# Side-chain replacements in a minibinder against a tRNA methyltransferase

The target was a bacterial tRNA (guanine-N(1)-)-methyltransferase C-terminal domain-containing protein.

Target sequence: MQSDAVPLALDVALVHYPVVNKTGETIGAALTNLDLHDIARACRTFGVGRFYVVTPHHDQQGMIREILAHWRTGHGARANPDRSAALALVRICPDLDSLYAAVTAERGQRPTILATSARAGGKSWTFDRSKSAIAAGGPMLLLFGTAWGLAPEVLAGVDGVLPPIVGPDISYNHISVRSAVAIVLDRLLGIRS

Starting minibinder: MSELFEKYNAMSEEELKKEYKKLGGDYEETYNENKKDYIESGGAKKFLRLLTLSLIFYWKYNQ

Predicted structure:
């Protein structure tokens, strides 16, 4: 076994458009600094290959590039090399078509695309099935929606939808997306003792 | 597009602190939570600009 772990054929995308707001309208949500950093660190921890950030807003893309410049090559990289290693995974895509093309080019084939949703629905993939697919080595892309979730047309186009993260109080289902990523990655990839 | 970006790039560190507070930001707590990552890097102004722009864009886009 090599001492340097080979990244899995698994990528994560944080999708800001198209997502829905609380009244169900399609919007392009804003990136948060917390999501960028926390998801990148979770992805690095679990051996995810790339962390794609999807946003159509040029000012958001510009803000992301400024953050990356600080942490990947600037003062931040010298002050916090671990944060720099996590943010090295980040790629920016303006839309979903560009995302799918970028992943296909990087991986050499179309990935199996799985989404997350707060609600159960059709196209259900269990975590066990998804773990088996990852272990089999086919490229996988996990989509996470910001705001109130991925728009219905995105969900209609994916290959499968992971079960919602639910706790014992089913009346409260408002976990942050950065926490949802960490939980999903642990369920799929976490090492058990 | 970047009229907001240019406006906030032109502000001094003290102007950014005031603007962040006006927008409802809790500067003192947020500053203390993040200061080692930015102050040690010499980037206090970049940090305040980032916080202020992020809050503005959150309200602009998450309607």
């Amino acid at each position: 076994m090599q001492s340097d772990a080979v990244p899995l054929a698994l990528d994560v995308a944080l999708v800001h458009y198209p997502v829905v707001n609380k009244t169900g309208e399609t919007i392009g949500a804003a990136l948060t600094n917390l999501d960028l950093h926390d998801i990148a660190r979770a992805c690095r921890t679990f051996g995810v290959g790339r962390f794609y950030v999807v946003t159509p807003h040029h000012d958001q893309q510009g803000m992301i590039r400024e953050i990356l410049a600080h942490w990947r090559t600037g003062h931040g990289a010298r002050a916090n090399p671990d944060r720099s290693a996590a943010l090295a995974l980040v790629r920016i895509c303006p839309d979903l078509d560009s995302l799918y093309a970028a992943v296909t080019a990087e991986r050499g084939q179309r990935p199996t695309i799985l989404a997350t949703s707060a609600r159960a629905g059709g196209k259900s993939w269990t975590f066990d099935r998804s773990k088996s697919a990852i272990a089999a080595g086919g490229p996988m892309l996990l989509l996470f929606g910001t705001a109130w979730g991925l728009a219905p047309e995105v969900l209609a186009g994916v290959d499968g939808v992971l079960p919602p993260i639910v706790g014992p109080d089913i009346s409260y289902n408002h976990i942050s997306v950065r926490s949802a990523v960490a939980i999903v990655l642990d369920r799929l990839l976490g090492i058990r003792s | 597009m970047s009229e907001l970006f240019e406006k906030y790039n032109a502000m001094s560190e003290e102007e950014l602190k005031k603007e962040y507070k006006k927008l409802g930001g809790d500067y003192e707590e947020t500053y203390n939570e993040n200061k080692k990552d930015y102050i040690e890097s010499g980037g206090a102004k970049k940090f305040l600009r980032l916080l202020t722009l992020s809050l503005i864009f959150y309200w602009k886009y998450n309607q």

All structures and binding outcomes here were computed, and none was measured in an assay.

## Candidate 1: aspartate 37 to glutamine, lysine 46 to leucine, phenylalanine 57 to tyrosine

Predicted binding increased over the starting design, making this candidate the baseline. In binder helix 3, Gln37 traded a salt bridge with target Arg83 for packing against it and a hydrogen bond to target Asn80. In helix 4, Leu46 settled against target Glu66 and His70, while Tyr57 kept the old ring's contacts. The binder's Glu33 and Asn34 also engaged target Arg41 and Arg83, respectively. No replacement could be credited alone.

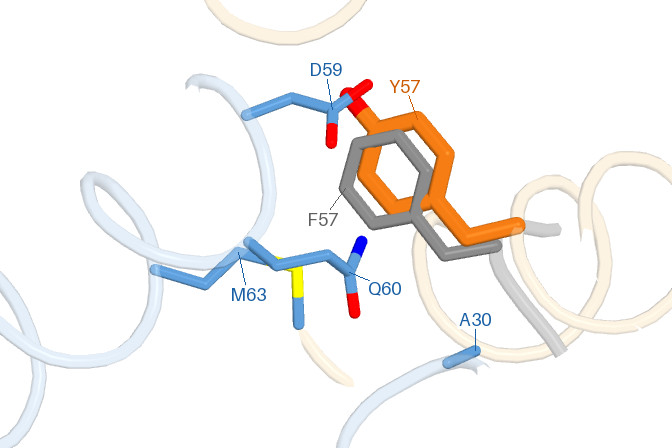
Phenylalanine 57 (gray) to tyrosine (orange), beside target Asp59, Gln60 and Met63 (blue). Dashes in these pictures mark polar contacts in a single prediction; a bond that most other predictions lack is treated as absent in the text.

## Candidate 2: leucine 50 to isoleucine, threonine 52 to valine

The modeled complex suggested tighter binding than the baseline, and both helix 4 replacements were kept. Ile50 still rested on target Ile67 but exchanged target Met63 for Asn33, against which binder Tyr38 stopped packing. Position 52 made no lasting contact before or after. These contacts did not clearly explain the gain.

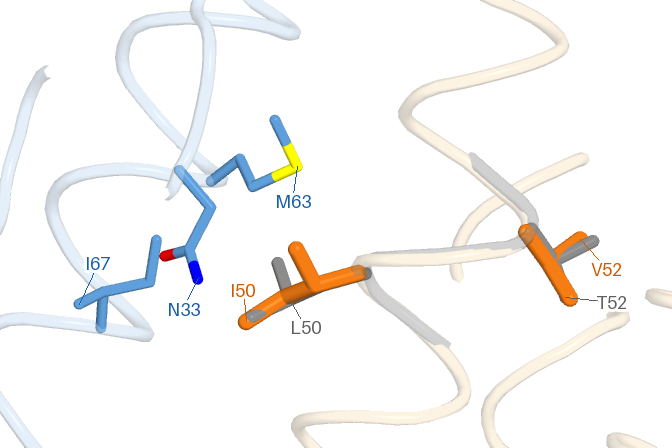
Leucine 50 to isoleucine and threonine 52 to valine, with target Asn33, Met63 and Ile67.

## Candidate 3: isoleucine 50 to methionine, tyrosine 61 to phenylalanine

This pair weakened predicted binding and was dropped. The longer Met50 reached more of the target, including Leu31, Thr32 and Met63. Further along helix 4, Phe61 lacked the hydroxyl and lost the hydrogen bond to target Asp59, a loss the extra packing may not have offset.

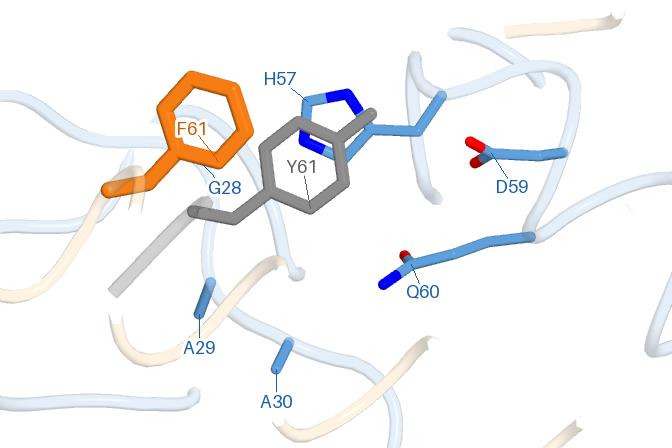
Tyrosine 61 to phenylalanine, with target Gly28, His57 and Asp59.

## Candidate 4: serine 12 to threonine, asparagine 34 to aspartate, glutamine 37 to glutamate, leucine 46 to serine

With these replacements, binding was expected to weaken sharply, so the baseline stood. No reliable complex emerged. Binder Asn34 and Gln37 had hydrogen-bonded to target Arg83 and Asn80, and acids may have substituted poorly for these amides despite the nearby positive charge. Serine probably also sacrificed Leu46's packing. Loop position 12 had lain outside the interface.

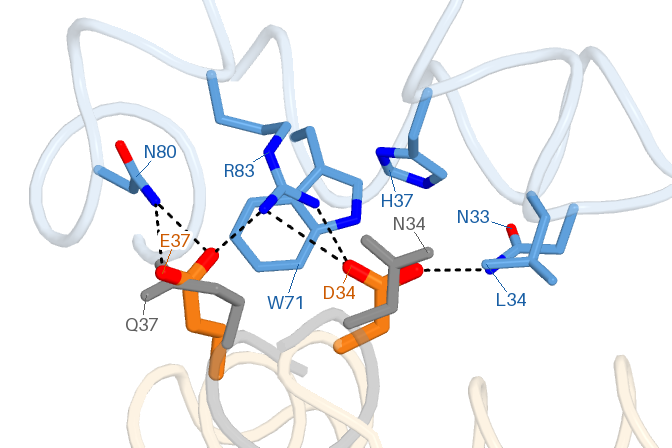
Glutamine 37 to glutamate and asparagine 34 to aspartate, with target Asn80 and Arg83.

## Candidate 5: glutamate 40 to leucine, isoleucine 50 to glycine, leucine 53 to alanine

The predicted interaction suffered badly, and the candidate was discarded. Its placement on the target was uncertain. Glycine removed the side chain that had met target Asn33 and Ile67, and may have destabilized helix 4. Binder Glu40 and Leu53 had only grazed the target.

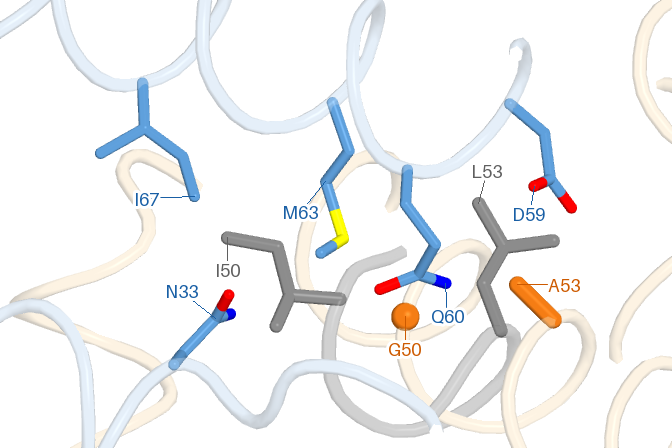
Isoleucine 50 to glycine and leucine 53 to alanine, with target Asn33, Met63 and Ile67.

## Candidate 6: phenylalanine 5 to histidine, tyrosine 38 to threonine, tyrosine 61 to asparagine

These changes greatly hurt predicted binding and were not kept. No dependable binding mode remained. Binder Phe5 had been peripheral, but Tyr38 had lain against target His37, His70 and Trp71, and binder Tyr61 against target Ala30, His57, Asp59 and Gln60. Small polar side chains probably could not fill either ring's space.

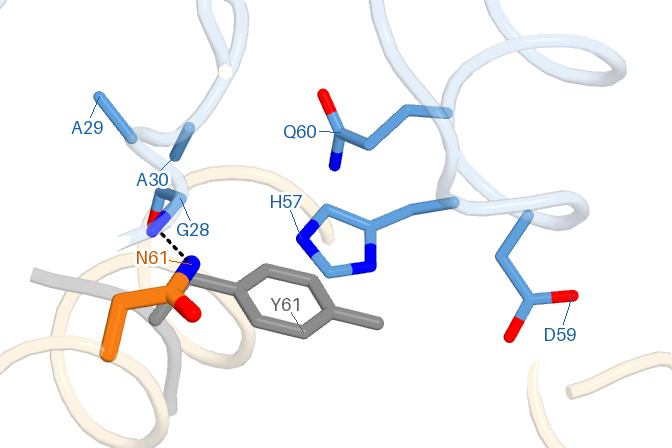
Tyrosine 61 to asparagine, with target Ala30, His57 and Asp59.

## Candidate 7: phenylalanine 5 to leucine, alanine 10 to lysine, threonine 30 to valine, glutamate 40 to methionine

Computed binding increased, and all four replacements entered the baseline. In helix 1, Phe5 had merely brushed target Glu66, whereas Leu5 nestled against target Gly62 and Met63. Binder Leu53 gained packing on that methionine, and binder Tyr38 regained it on target Asn33. Positions 10 and 30 stayed off the interface, and 40 remained marginal. Better coverage of target Met63 was a plausible cause, though no variant isolated it.

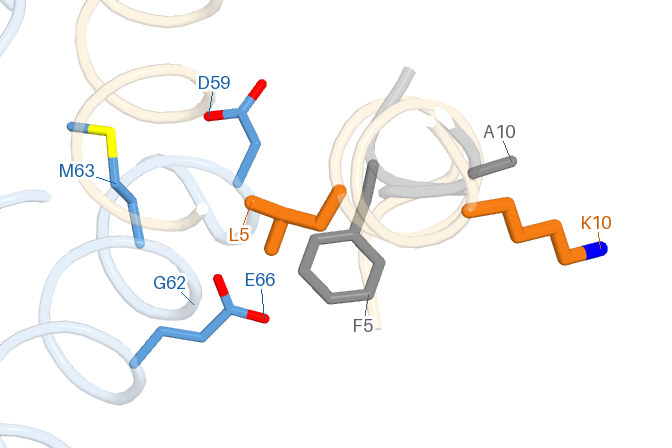
Phenylalanine 5 to leucine and alanine 10 to lysine, with target Gly62, Met63 and Glu66.

## Candidate 8: glutamine 37 to leucine, leucine 46 to serine

Modeling suggested much looser binding, leaving the baseline unchanged. The complex was poorly defined. Leucine could not reproduce Gln37's hydrogen bond to target Asn80, and Ser46 was probably too small to cover target Glu66 and His70.

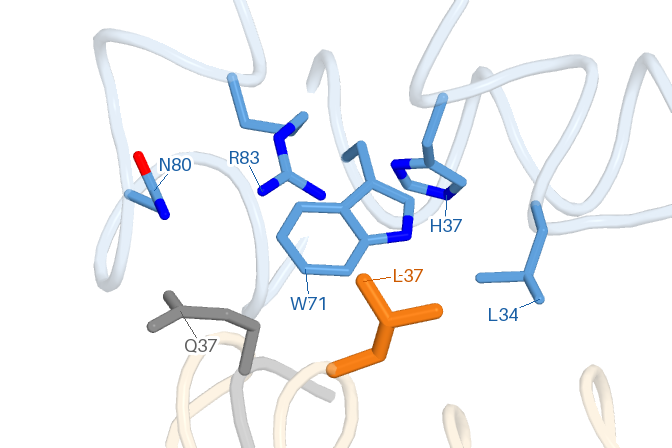
Glutamine 37 to leucine, with target Trp71, Asn80 and Arg83.

## Candidate 9: leucine 53 to tyrosine, tyrosine 57 to arginine

These helix 4 replacements greatly weakened predicted binding and were dropped. Tyr53 took over the target patch of Asp59, Gln60 and Met63 from position 57, where arginine only skimmed target Ala30. Binder Leu5 and Tyr61 both lost packing, suggesting that relocating the ring disturbed its neighbors.

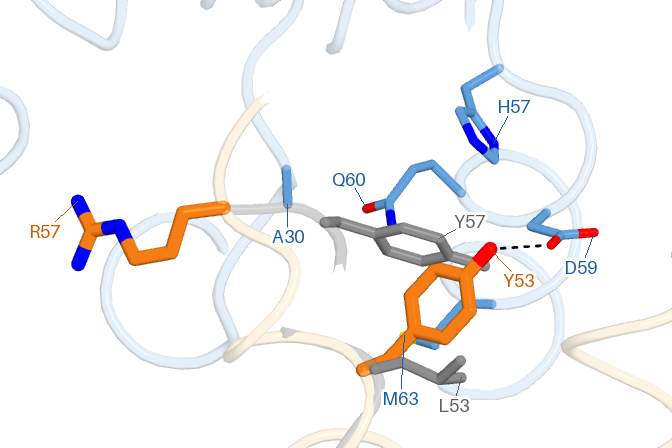
Tyrosine 57 to arginine and leucine 53 to tyrosine, with target Asp59, Gln60 and Met63, the old binder overlaid on the new pose.

## Candidate 10: glutamate 33 to glutamine, methionine 40 to leucine, tyrosine 61 to histidine

Once these were applied, a far weaker hold was expected, and the baseline stayed. No trustworthy arrangement was found. In helix 3, neutral Gln33 could not keep the salt bridges to target Arg41 and Arg83. The shorter His61 may also have missed target Asp59, while binder Met40 had little contact to lose.

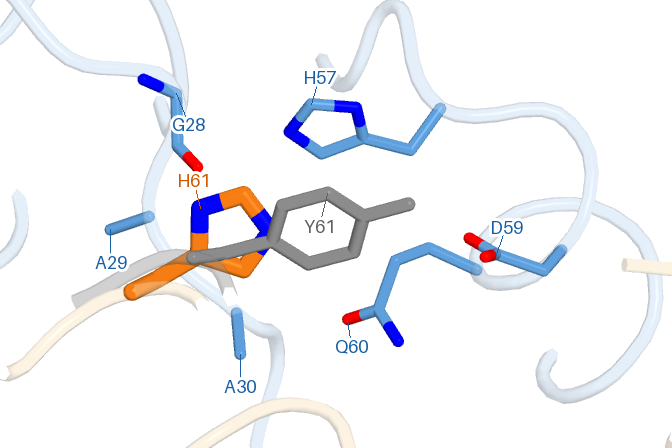
Tyrosine 61 to histidine, overlaid on the earlier pose, with target His57 and Asp59.

## Candidate 11: glutamate 33 to serine, leucine 53 to methionine

The modeled interaction suffered heavily, and neither replacement was kept. The binder could not be placed reliably. Serine removed the charge facing the two target arginines, and flexible methionine may have fitted target Met63 less well than leucine had.

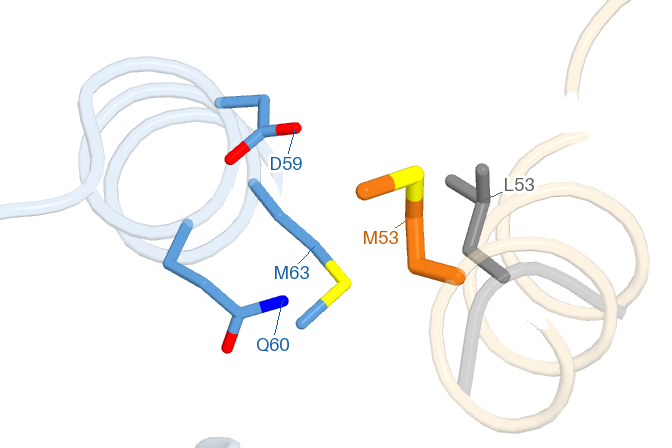
Leucine 53 to methionine, with target Asp59, Gln60 and Met63.

## Candidate 12: glutamate 33 to glycine, tyrosine 38 to leucine, arginine 49 to alanine

This set severely hurt computed binding and was discarded. No convincing complex formed. Binder Glu33's salt bridges, Tyr38's ring and Arg49's pairing with target Glu66 were all removed together, so their contributions could not be separated.

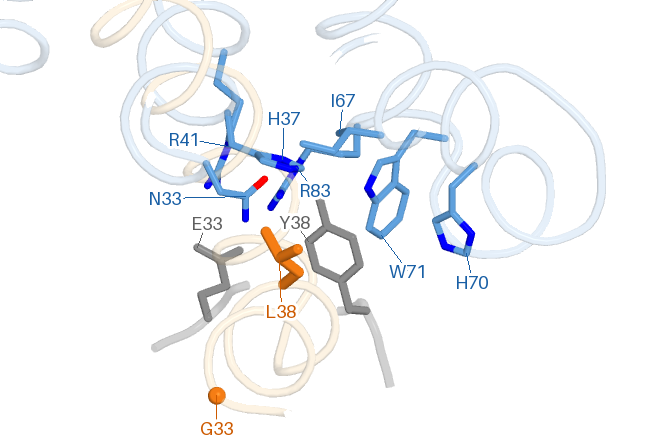
Tyrosine 38 to leucine and glutamate 33 to glycine, overlaid on the earlier pose, with target Arg41, Trp71 and Arg83.

## Candidate 13: tyrosine 38 to serine, glycine 42 to serine, isoleucine 50 to valine, serine 54 to histidine

Predicted binding fell steeply, and the baseline held. The binding mode was unresolved. Serine probably could not span Tyr38's hydrogen bonds to target Asn33, His37 and Trp71, and Val50 offered target Ile67 less surface. Binder positions 42 and 54, previously in glancing contact, may have become crowded.

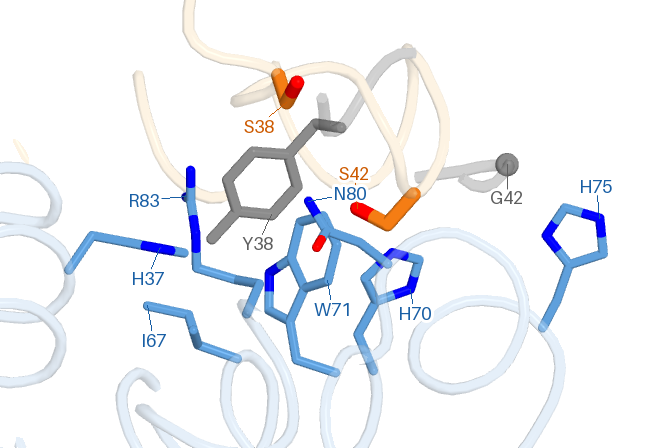
Tyrosine 38 and glycine 42 to serine, overlaid on the earlier pose, with target His37, His70 and Trp71.

## Candidate 14: glutamate 33 to asparagine, tyrosine 57 to phenylalanine

The model pointed to far looser binding, and the pair was dropped. No reliable placement emerged. Phe57 had made the same contacts as tyrosine in the starting binder, so losing the charge opposite target Arg41 and Arg83 seemed the likelier cause.

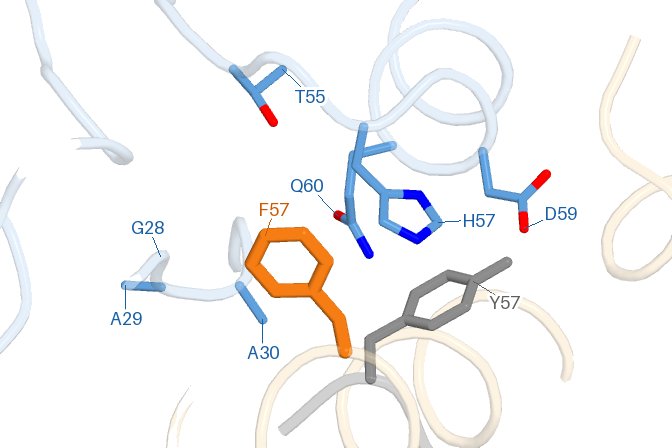
Tyrosine 57 to phenylalanine, with target Ala30, Asp59 and Gln60.

## Candidate 15: serine 2 to aspartate, serine 41 to asparagine, leucine 53 to phenylalanine, glutamine 63 to isoleucine

These replacements sharply weakened modeled binding and were not retained. The geometry was uncertain. Binder Ser2, in the opening loop, had touched target Asp59, which aspartate might repel. Larger side chains could have upset Ser41's hydrogen bond to target His70 or Leu53's fit against target Met63. The binder's terminal Gln63 had made only a backbone hydrogen bond, with target Asn21.

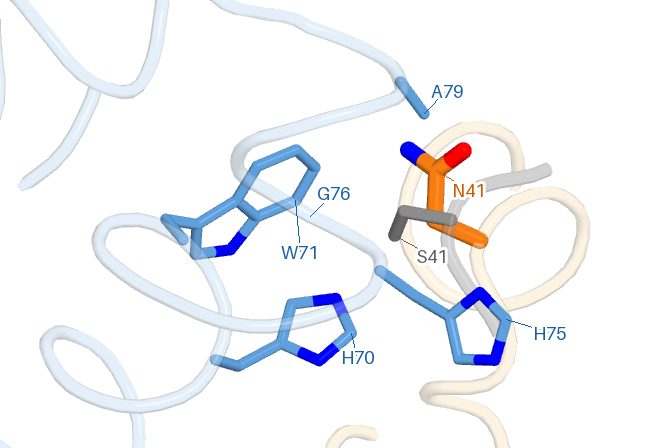
Serine 41 to asparagine, with target His70, Trp71 and His75.

## Candidate 16: asparagine 34 to serine, tyrosine 38 to phenylalanine, glycine 42 to aspartate, glycine 43 to proline

With this set, binding was expected to weaken greatly, so the baseline remained. No credible complex resulted. Phe38 lacked the hydrogen-bonding hydroxyl, and Ser34 may have fallen short of target Arg83. Replacing both glycines could also have strained the turn into binder helix 4.

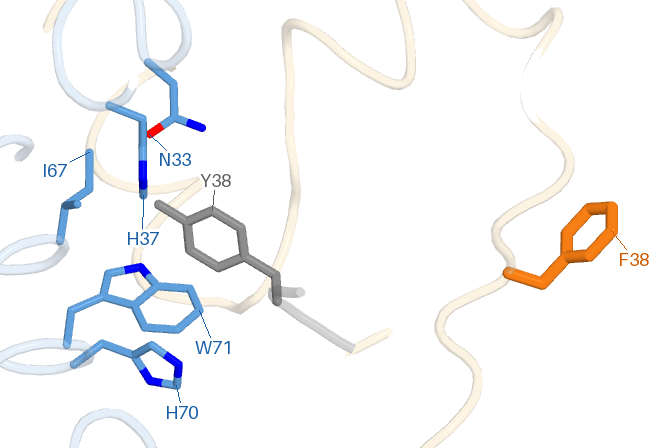
Tyrosine 38 to phenylalanine, overlaid on the earlier pose, with target Asn33, His37 and Trp71.

## Candidate 17: serine 2 to histidine, tyrosine 61 to phenylalanine

The predicted interaction suffered greatly, and the pair was discarded. Both positions lost contact with target Asp59, as did binder Lys60, while binder Asn62 released target Ala29 and Ala30. Phe61 still lay against target His57. Together with candidate 3, this suggested that the Tyr61 hydroxyl anchored this end of the interface, although it was never removed alone.

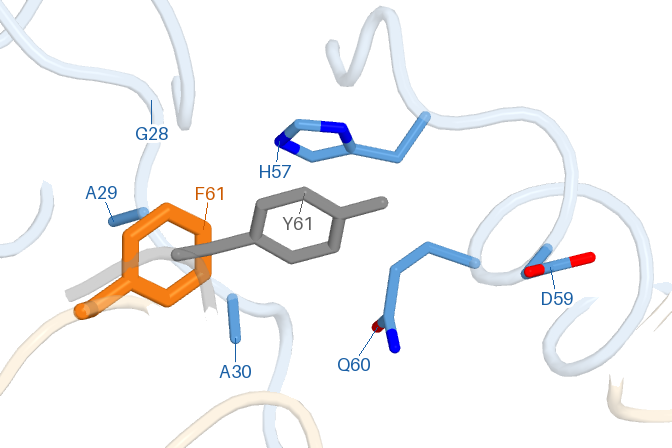
Tyrosine 61 to phenylalanine, with target Ala29, Ala30, His57 and Asp59.

## The resulting design

Candidate 7 was the best overall, with far stronger predicted binding than the start. It carried the replacements from candidates 1, 2 and 7.

Final sequence: MSELLEKYNKMSEEELKKEYKKLGGDYEEVYNENKKQYIMSGGAKLFLRILVLSLIYYWKYNQ

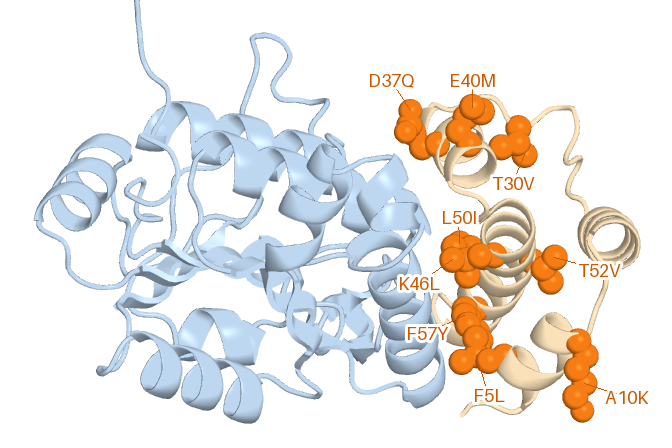
The final complex, with the target pale blue, the binder pale orange and replaced side chains as orange spheres.

In binder helix 3, the predictions favored an acid at 33 facing target Arg41 and Arg83, and neutral amides at 34 and 37. They also favored tyrosine at 38 and a small serine at 41, against target His70 and Trp71.

Along the target helix bearing Met63, Glu66, Ile67 and His70, they favored branched aliphatic side chains at binder positions 5, 46, 50 and 53, plus arginine at 49 for a salt bridge. Target Asp59 was best served by an aromatic ring at binder position 57, lysine at 60 and tyrosine at 61.

The predictions argued against neutralizing binder Glu33, stripping the ring or hydroxyl from Tyr38 or Tyr61, and shrinking Leu46 or Ile50. Because replacements always came in groups, each preference remained an inference.